How can a small protein hold a surface that is greasy in one place and charged in the next? On this target, helices present A110, L111, W113, F114, W118, I119, L122 and F123, which call for nonpolar, often aromatic partners. Nearby strands and loops add D91, R96, R151, K155 and E162, where an unpaired charge or a misplaced greasy group could be costly. A binder has to satisfy both kinds of neighbor at once.

The target is a DUF3047 domain-containing protein from Bdellovibrionales, and the binder is a nanobody that reaches it largely through its third loop, CDR3. Every structure and every verdict on binding here is computed; none has been measured. Residues are numbered sequentially along each chain, not by an antibody scheme.

Target sequence: MLQSETLMKNLSRLMFAAFIIPLQPTDWKILKYGSIPPNKVEFSEDHMKVSVNSSNNPIIFPLKEPVEYSGFEASFSVSGNPMPAVKEWDDDALVRIGFVAEGERTMNRALLWFSPSWIKELFHLAPKGSGIDKIYFFNLGRPNQTLGQKRIFPKTKDLVSEEIVALYKEGQKDYKISHSFQKPRKIAGLWLSMDGDVTKTKFDVIVKEIKLLEPMKAVEK
Starting nanobody, the first working design: QVQLQESGGGLVQAGGSLRLSCTYSGQTSSIYAMGWFRQAPGKERETVATIRFGNDNTQYADAVKGRFTISRDNAKDTVYLEMNSLKPEDTAVYYCASLNIPRPYYYYYNWGQGTQVTVSS

Predicted complex (target, then binder):
């Protein structure tokens, strides 16, 4: 019995190279998508609460430097009324957990000068001399969506990709997601978005933990 | 989709004035901002002036401050660039541009065809 606990601890060590994202207000940037009303974002000692009321905004965590990660784990709860009574345009995801990957995409200074702060901040996540690849969103979808469904955005030259990684279930409040980036990606920052502006919905999301998982390595170190 | 059409360019003597017009049509509710850019031969395109839709906030490149004015007429769906005290250095093709944001992440920049401004000494 004691030896199986030790074995389980050793297996956990093999899986536990992770960076836990701090949930402190000084670490996050709360921006706006132009004229769209922003969500209310409140930080407590151990969680972030996002209150959606026909609103949406980018909630951003810049990493100090891009580092390779293989995937993520997230724990959060959803409460209130996230489902409209009438089926409408369903581009609004309930929870979008986004990761901005480093890459070669840049924008010239004149266009950045012309752009709103959230576009400037997106491109500024990349270190000097490099750019971004895209934003990879992993979404809590609506019950009528398809788990594992992927979408890309050709009009922005695939700046964003999305994948449904969990489905909202009426009566279920707590969610735990573990998901792979399919290959290691150099992550420059997190990009959260809880959308209620198109569907005119009112709900709360409590973000309890997000962590980035390092690529599996030999554990001798 | 937004269509942009510039007009009002031409040949003018140094110290003179011109007014450029840019009419916009189509999906205009998605316009976040409009602006004027210019490109002289052999040079990179540069920002001249911008106007934010919604609050009409304006910004100007240092080289044109005090001489150029950007403005907007909603009734005519037109943005203007009023250029005074023109200098030979202002000679360029002037482009109207819009930044459209119909949804987050679906932003795009749209360009007019350009209008030539030539300032002779």
């Amino acid at each position: 019995m004691l030896q199986s606990e030790t074995l389980m601890k050793n297996l956990s060590r093999l899986m536990f190279a992770a960076f836990i994202i701090p949930l402190q207000p000084t670490d996050w940037k709360i921006l706006k998508y132009g004229s769209i009303p922003p969500n209310k974002v409140e930080f407590s000692e151990d969680h972030m609460k996002v209150s959606v009321n026909s609103s949406n905004n980018p909630i951003i965590f810049p990493l100090k430097e891009p580092v390779e990660y293989s995937g993520f784990e997230a724990s959060f709860s959803v409460s209130g009324n996230p489902m409209p009574a009438v089926k409408e345009w369903d581009d609004d995801a309930l929870v979008r957990i986004g990761f901005v990957a480093e890459g070669e995409r840049t924008m010239n200074r004149a266009l950045l000068w012309f752009s709103p702060s959230w576009i400037k901040e997106l491109f500024h996540l990349a270190p000097k001399g490099s750019g971004i690849d895209k934003i990879y969103f992993f979404n809590l979808g609506r019950p009528n969506q398809t788990l594992g469904q992927k979408r890309i955005f050709p009009k922005t030259k695939d700046l964003v990709s999305e994948e449904i990684v969990a489905l909202y279930k009426e009566g279920q409040k707590d969610y735990k997601i573990s998901h792979s980036f399919q290959k290691p990606r150099k992550i420059a920052g997190l990009w959260l978005s809880m959308d209620g502006d198109v569907t005119k919905t009112k709900f709360d999301v409590i973000v309890k933990e997000i962590k980035l998982l390092e690529p599996m390595k030999a554990v001798e170190k | 989709q937004v269509q942009l059409q510039e007009s009002g360019g031409g040949l003018v003597q140094a110290g003179g004035s011109l007014r450029l017009s840019c009419t916009y049509s189509g999906q205009t509710s998605s316009i976040y901002a409009m602006g004027w850019f210019r490109q002289a031969p052999g040079k990179e395109r540069e920002t001249v002036a911008t106007i934010r839709f919604g609050n009409d906030n304006t910004q100007y490149a240092d080289a044109v401050k005090g001489r150029f004015t950007i403005s907007r007429d909603n009734a005519k769906d037109t943005v203007y660039l009023e250029m005074n005290s023109l200098k030979p250095e202002d000679t360029a093709v002037y482009y109207c541009a819009s930044l459209n944001i119909p949804r987050p992440y679906y932003y795009y920049y749209n360009w007019g065809q350009g209008t030539q401004v030539t300032v002779s000494s």

Begin with R103 in CDR3, which forms a salt bridge with the target's D91. The mutation R103->E reverses its charge. In which direction does it push predicted binding?

Nowhere; it stays put, and the working design is kept. E103 makes only slight contact with the target's R151 and F153, while the binder's Y105 gains packing on W191. The salt bridge seems to be worth little overall, perhaps because R151 offers the new acid a friendlier charge nearby.

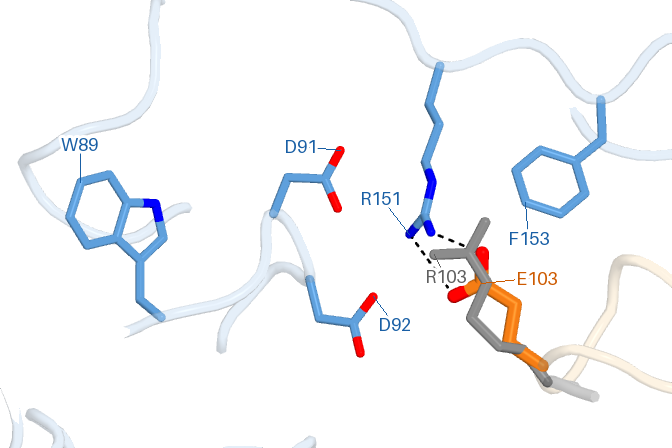
R103->E in close-up, with the old side chain gray, the new one orange and target residues blue, among them D91, R151 and F153. In every panel, a dashed line is a polar contact in that particular model; the text counts only contacts that most of the models share.

L99, also in CDR3, packs on the target's F114 and S115. Does L99->Y leave predicted binding unchanged?

No, it goes down, so L99 stays. Y99 actually touches more of the target, adding P116 and I119, but the binder's Y107 loses its packing on W118. A likely reason is size: the larger ring gains contacts of its own at a neighbor's expense.

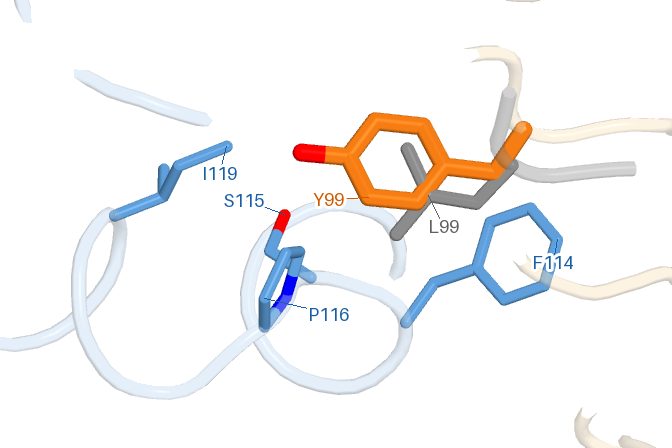
L99->Y beside the target's F114, S115, P116 and I119.

Next door, S98 only grazes the target's F114. Does the S98->E mutant represent an improvement in predicted binding?

No; it is neither better nor worse, and the working design carries on as before. E98 still only grazes F114, though the binder's I101 picks up packing on W118. A side chain with so little contact probably has little to gain or lose.

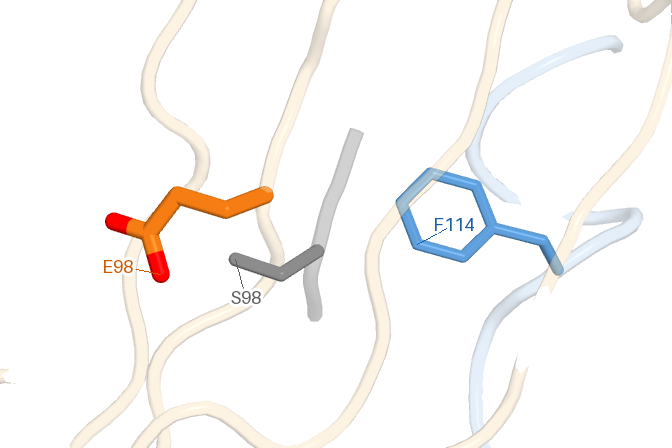
S98->E near the target's F114.

Y107 sits in CDR3 against the target's W118, I119 and L159. The mutation Y107->F removes just its hydroxyl. In which direction does predicted binding move?

Upward, and F107 joins the working design. The ring keeps all three contacts and adds F123, while the binder's L99 and I101 gain packing on I119 and W118. The surroundings are almost wholly nonpolar, so a ring without a polar group plausibly suits them better.

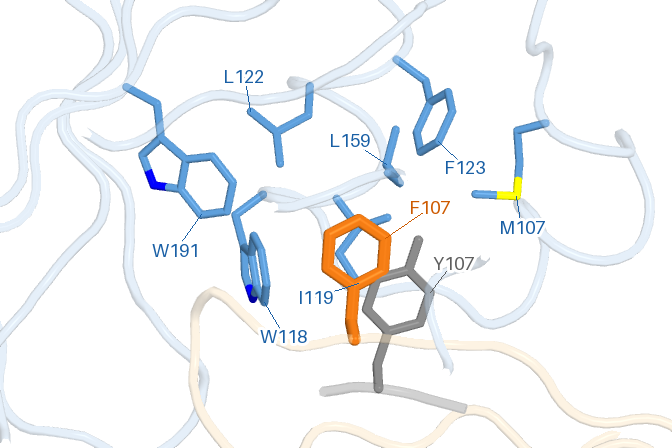
Y107->F among the target's W118, I119, F123 and L159.

Now two mutations together: M34->L in CDR1, where M34 merely brushes the target's F114, and Y109->D in CDR3, where Y109 packs on M107, L111 and F114 and hydrogen-bonds to S115. Does the pair leave predicted binding unchanged?

No, binding goes down, and neither mutation is kept. L34 has no steady contact, and D109 keeps only a hydrogen bond from its own backbone to the target's K157. The binder's T47 also lets go of A110 and W113. Trading a broad aromatic ring for a small acid on a greasy patch is a likely cause, but the pair cannot be separated.

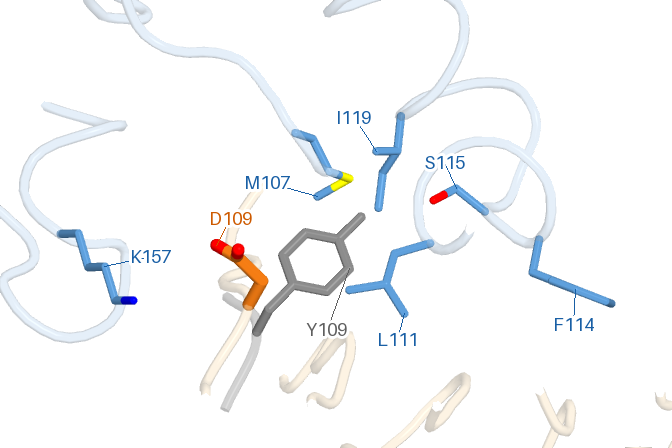
Y109->D, from the double mutant, near the target's L111, F114, S115 and K157.

Another pair: T50->M in CDR2, where T50 packs on the target's W113 and F114, and P104->L in CDR3, where P104 packs on Y33. Is this double mutant a predicted improvement?

No; it ranks level with the working design, which stands. M50 touches the same two residues as T50, and L104 adds I36 to Y33. Around them, small gains and losses occur together, such as L99 giving up I119. The contacts do not single out a reason.

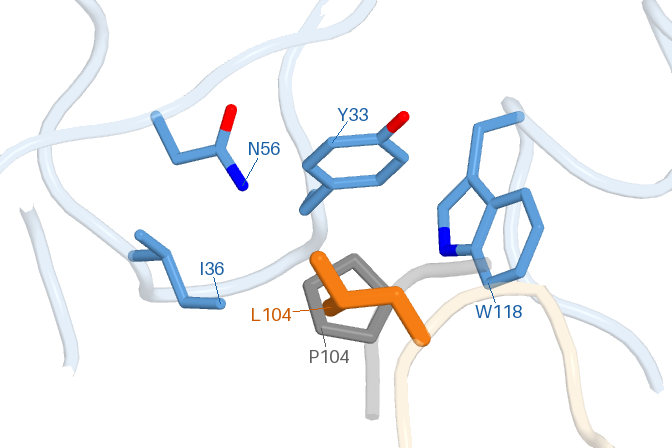
P104->L, from the double mutant, near the target's Y33 and I36.

In a third pair, Y108->S replaces a ring that packs on the target's K155, and Y109->W replaces the tyrosine that packs on M107, L111 and F114 and hydrogen-bonds to S115. In which direction do they push predicted binding?

Downward, so both tyrosines remain. S108 hydrogen-bonds to the backbone of K155. W109 reaches F123 but loses F114 and the bond to S115, and the binder's L99 and I101 lose packing too. The lost polar contact may matter, though either mutation could be to blame.

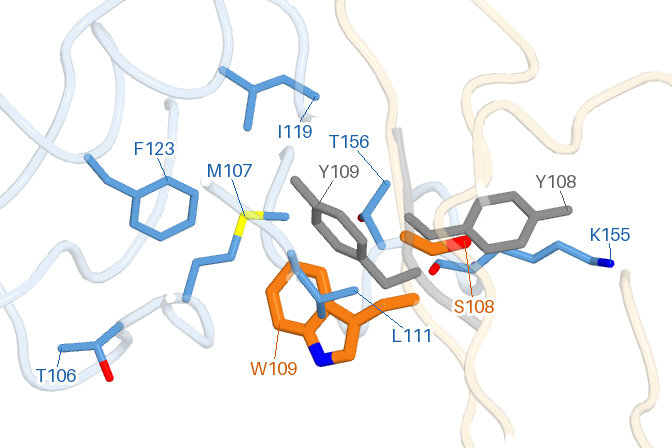
Y108->S and Y109->W near the target's M107, L111, F123 and K155.

Return to R103, which pairs with the target's D91 but also lies close to the like-charged R151. Does R103->N leave predicted binding unchanged?

Yes, unchanged, and R103 is retained. N103 has no steady contact with the target, while the binder's Y105 gains hydrogen bonds to N56 and S193. The attraction to D91 and the repulsion from R151 may roughly cancel, so that losing both costs little.

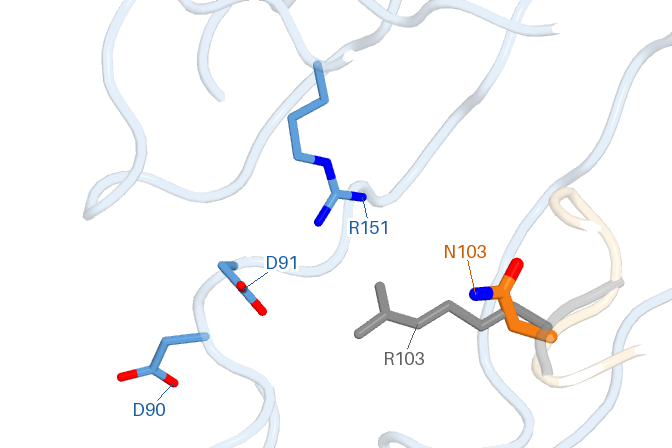
R103->N near the target's D91 and R151.

Y106 in CDR3 packs on the target's F153, K155 and T156. Does the Y106->L mutant represent an improvement in predicted binding?

Yes, an improvement, and L106 is carried forward. It keeps F153 and T156, gives up K155 and gains V160. Elsewhere, the binder's Y105 gains a hydrogen bond to R151. A compact aliphatic side chain probably suits F153 and V160 better than a bulky ring with a polar tip.

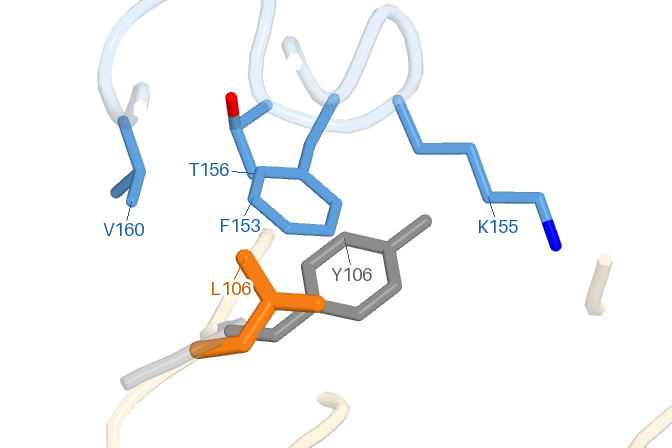
Y106->L among the target's F153, K155, T156 and V160.

F107, now part of the working design, packs on the target's W118, I119, F123 and L159. In which direction does F107->M push predicted binding?

Downward; F107 stays. M107 holds on to I119 alone, and the binder's Y105 loses hydrogen bonds to R151 and E162. Methionine is nonpolar too, so greasiness alone does not seem to be enough here; the flat aromatic ring appears to count.

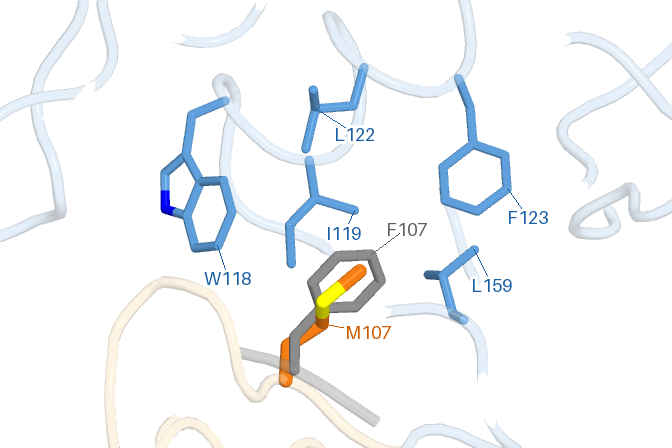
F107->M near the target's W118, I119, F123 and L159.

Two CDR3 prolines change together: P102->Y, where P102 has no steady contact, and P104->G, where P104 packs on the target's Y33 and I36. Does the pair leave predicted binding unchanged?

No, binding goes up, and both mutations enter the working design. Y102 now packs on K155, while G104 barely meets Y33 and W118. The binder's I101 gains I119, and Y105 gains Y33 but loses its bond to R151. The new ring on K155 is one plausible source of the gain, and a loop freed by glycine is another; this mutant cannot tell them apart.

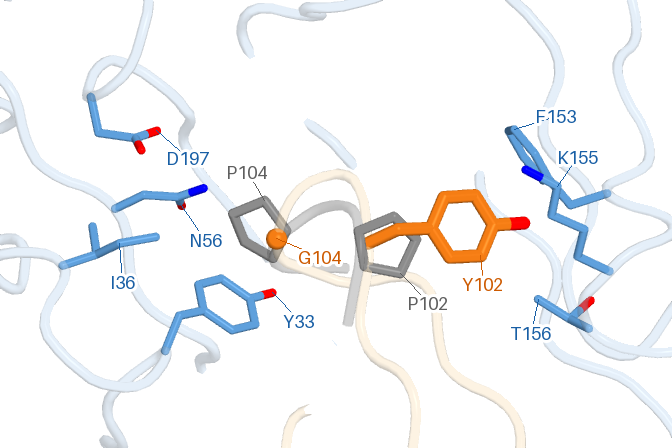
P102->Y and P104->G near the target's Y33, I36 and K155.

F107 now touches the target's W118, I119, L122, F123 and L159. F107->Y puts the hydroxyl back. Is it a predicted improvement?

No, a regression, so phenylalanine is kept. Y107 retains every one of those contacts except L122, but the binder's A97 and I101 lose packing on F114 and I119. As before, a polar group seems unwelcome in so greasy a setting.

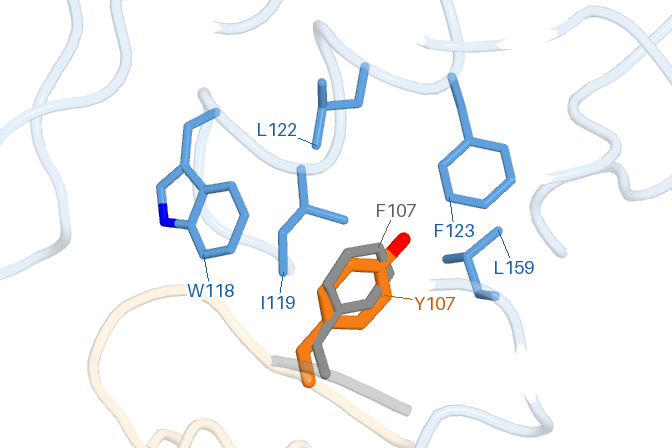
F107->Y among the target's W118, I119, L122, F123 and L159.

Y109->W now appears by itself. Y109 packs on the target's M107, L111 and F114 and hydrogen-bonds to S115. In which direction does the mutation push predicted binding?

Downward, and Y109 remains. W109 keeps all the packing and adds I119 and F123, yet the bond to S115 goes, as does the binder's Q59 bond to the backbone of W113. Extra surface apparently does not repay the lost polar contacts.

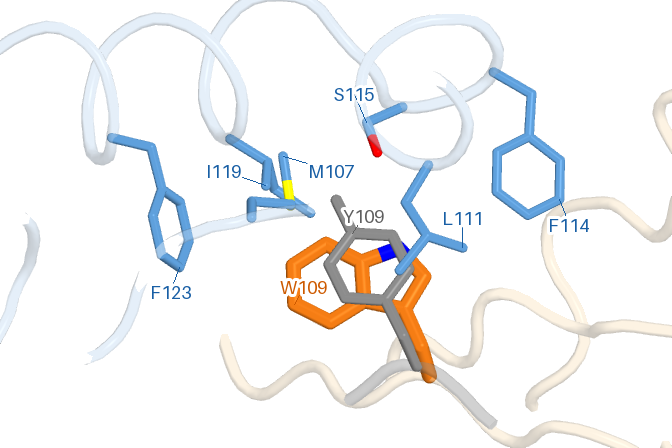
Y109->W near the target's M107, L111, F114, S115 and F123.

R103 still bridges to the target's D91, with R151 close by. Does R103->V leave predicted binding unchanged?

No, binding goes down, and the arginine stays. V103 has no steady contact, and bonds and packing made by the binder's Q59 and A97 are lost as well. Since E and N were tolerated in earlier working designs, the missing salt bridge may not be the whole story; a greasy side chain simply looks out of place among charges.

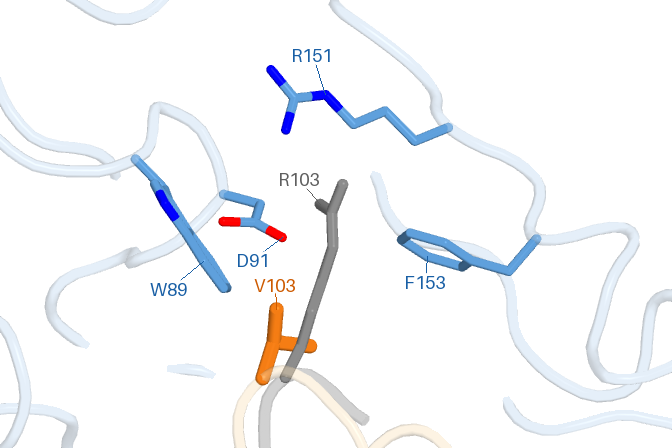
R103->V near the target's D91, R151 and F153.

Last, L99 packs on the target's F114, S115 and I119. Does the L99->N mutant represent an improvement in predicted binding?

No, a regression; L99 holds its place. N99 keeps F114 and hydrogen-bonds to its backbone, but loses S115 and I119. A polar side chain is probably a poor substitute for leucine on this nonpolar patch.

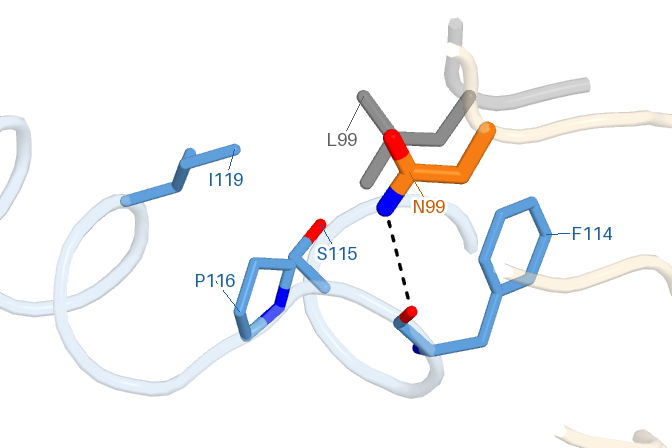
L99->N near the target's F114, S115, P116 and I119.

The best design overall is therefore the one carrying Y107->F, Y106->L, P102->Y and P104->G, predicted to bind far better than the start.

Final sequence: QVQLQESGGGLVQAGGSLRLSCTYSGQTSSIYAMGWFRQAPGKERETVATIRFGNDNTQYADAVKGRFTISRDNAKDTVYLEMNSLKPEDTAVYYCASLNIYRGYLFYYNWGQGTQVTVSS

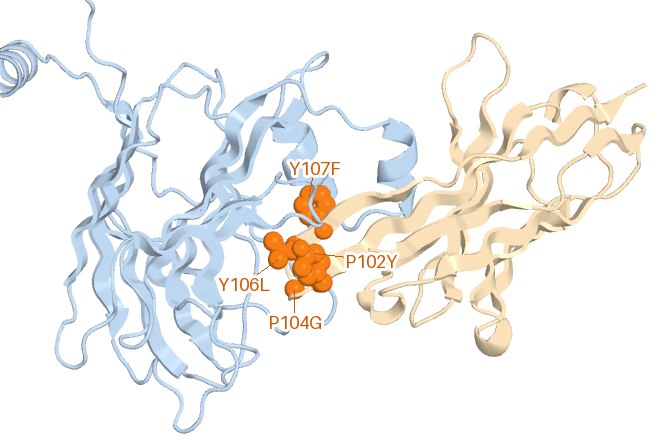
The whole final complex, target pale blue and binder pale orange, with the side chains that differ from the start as orange spheres.

What, then, does this target want from a binder? The predictions favor a CDR3 that matches each patch closely. Position 107 wants phenylalanine against W118, I119, L122, F123 and L159: tyrosine and methionine both rank lower. Position 99 wants a mid-sized nonpolar side chain on F114 and I119, since both tyrosine and asparagine fare worse. Position 106 favors leucine over tyrosine beside F153 and V160. Position 109 wants tyrosine, which combines packing on L111 and F114 with a hydrogen bond to S115; tryptophan alone does worse, and aspartate did worse alongside a second mutation.

At 103, near D91 and R151, arginine serves well, and polar replacements were tolerated earlier, but valine was not. Tyrosine at 102 and glycine at 104 help as a pair, with credit unassigned. Avoid polar groups against the greasy helices, greasy ones among the charges, and added bulk that costs a neighbor its contacts or a tyrosine its hydrogen bond.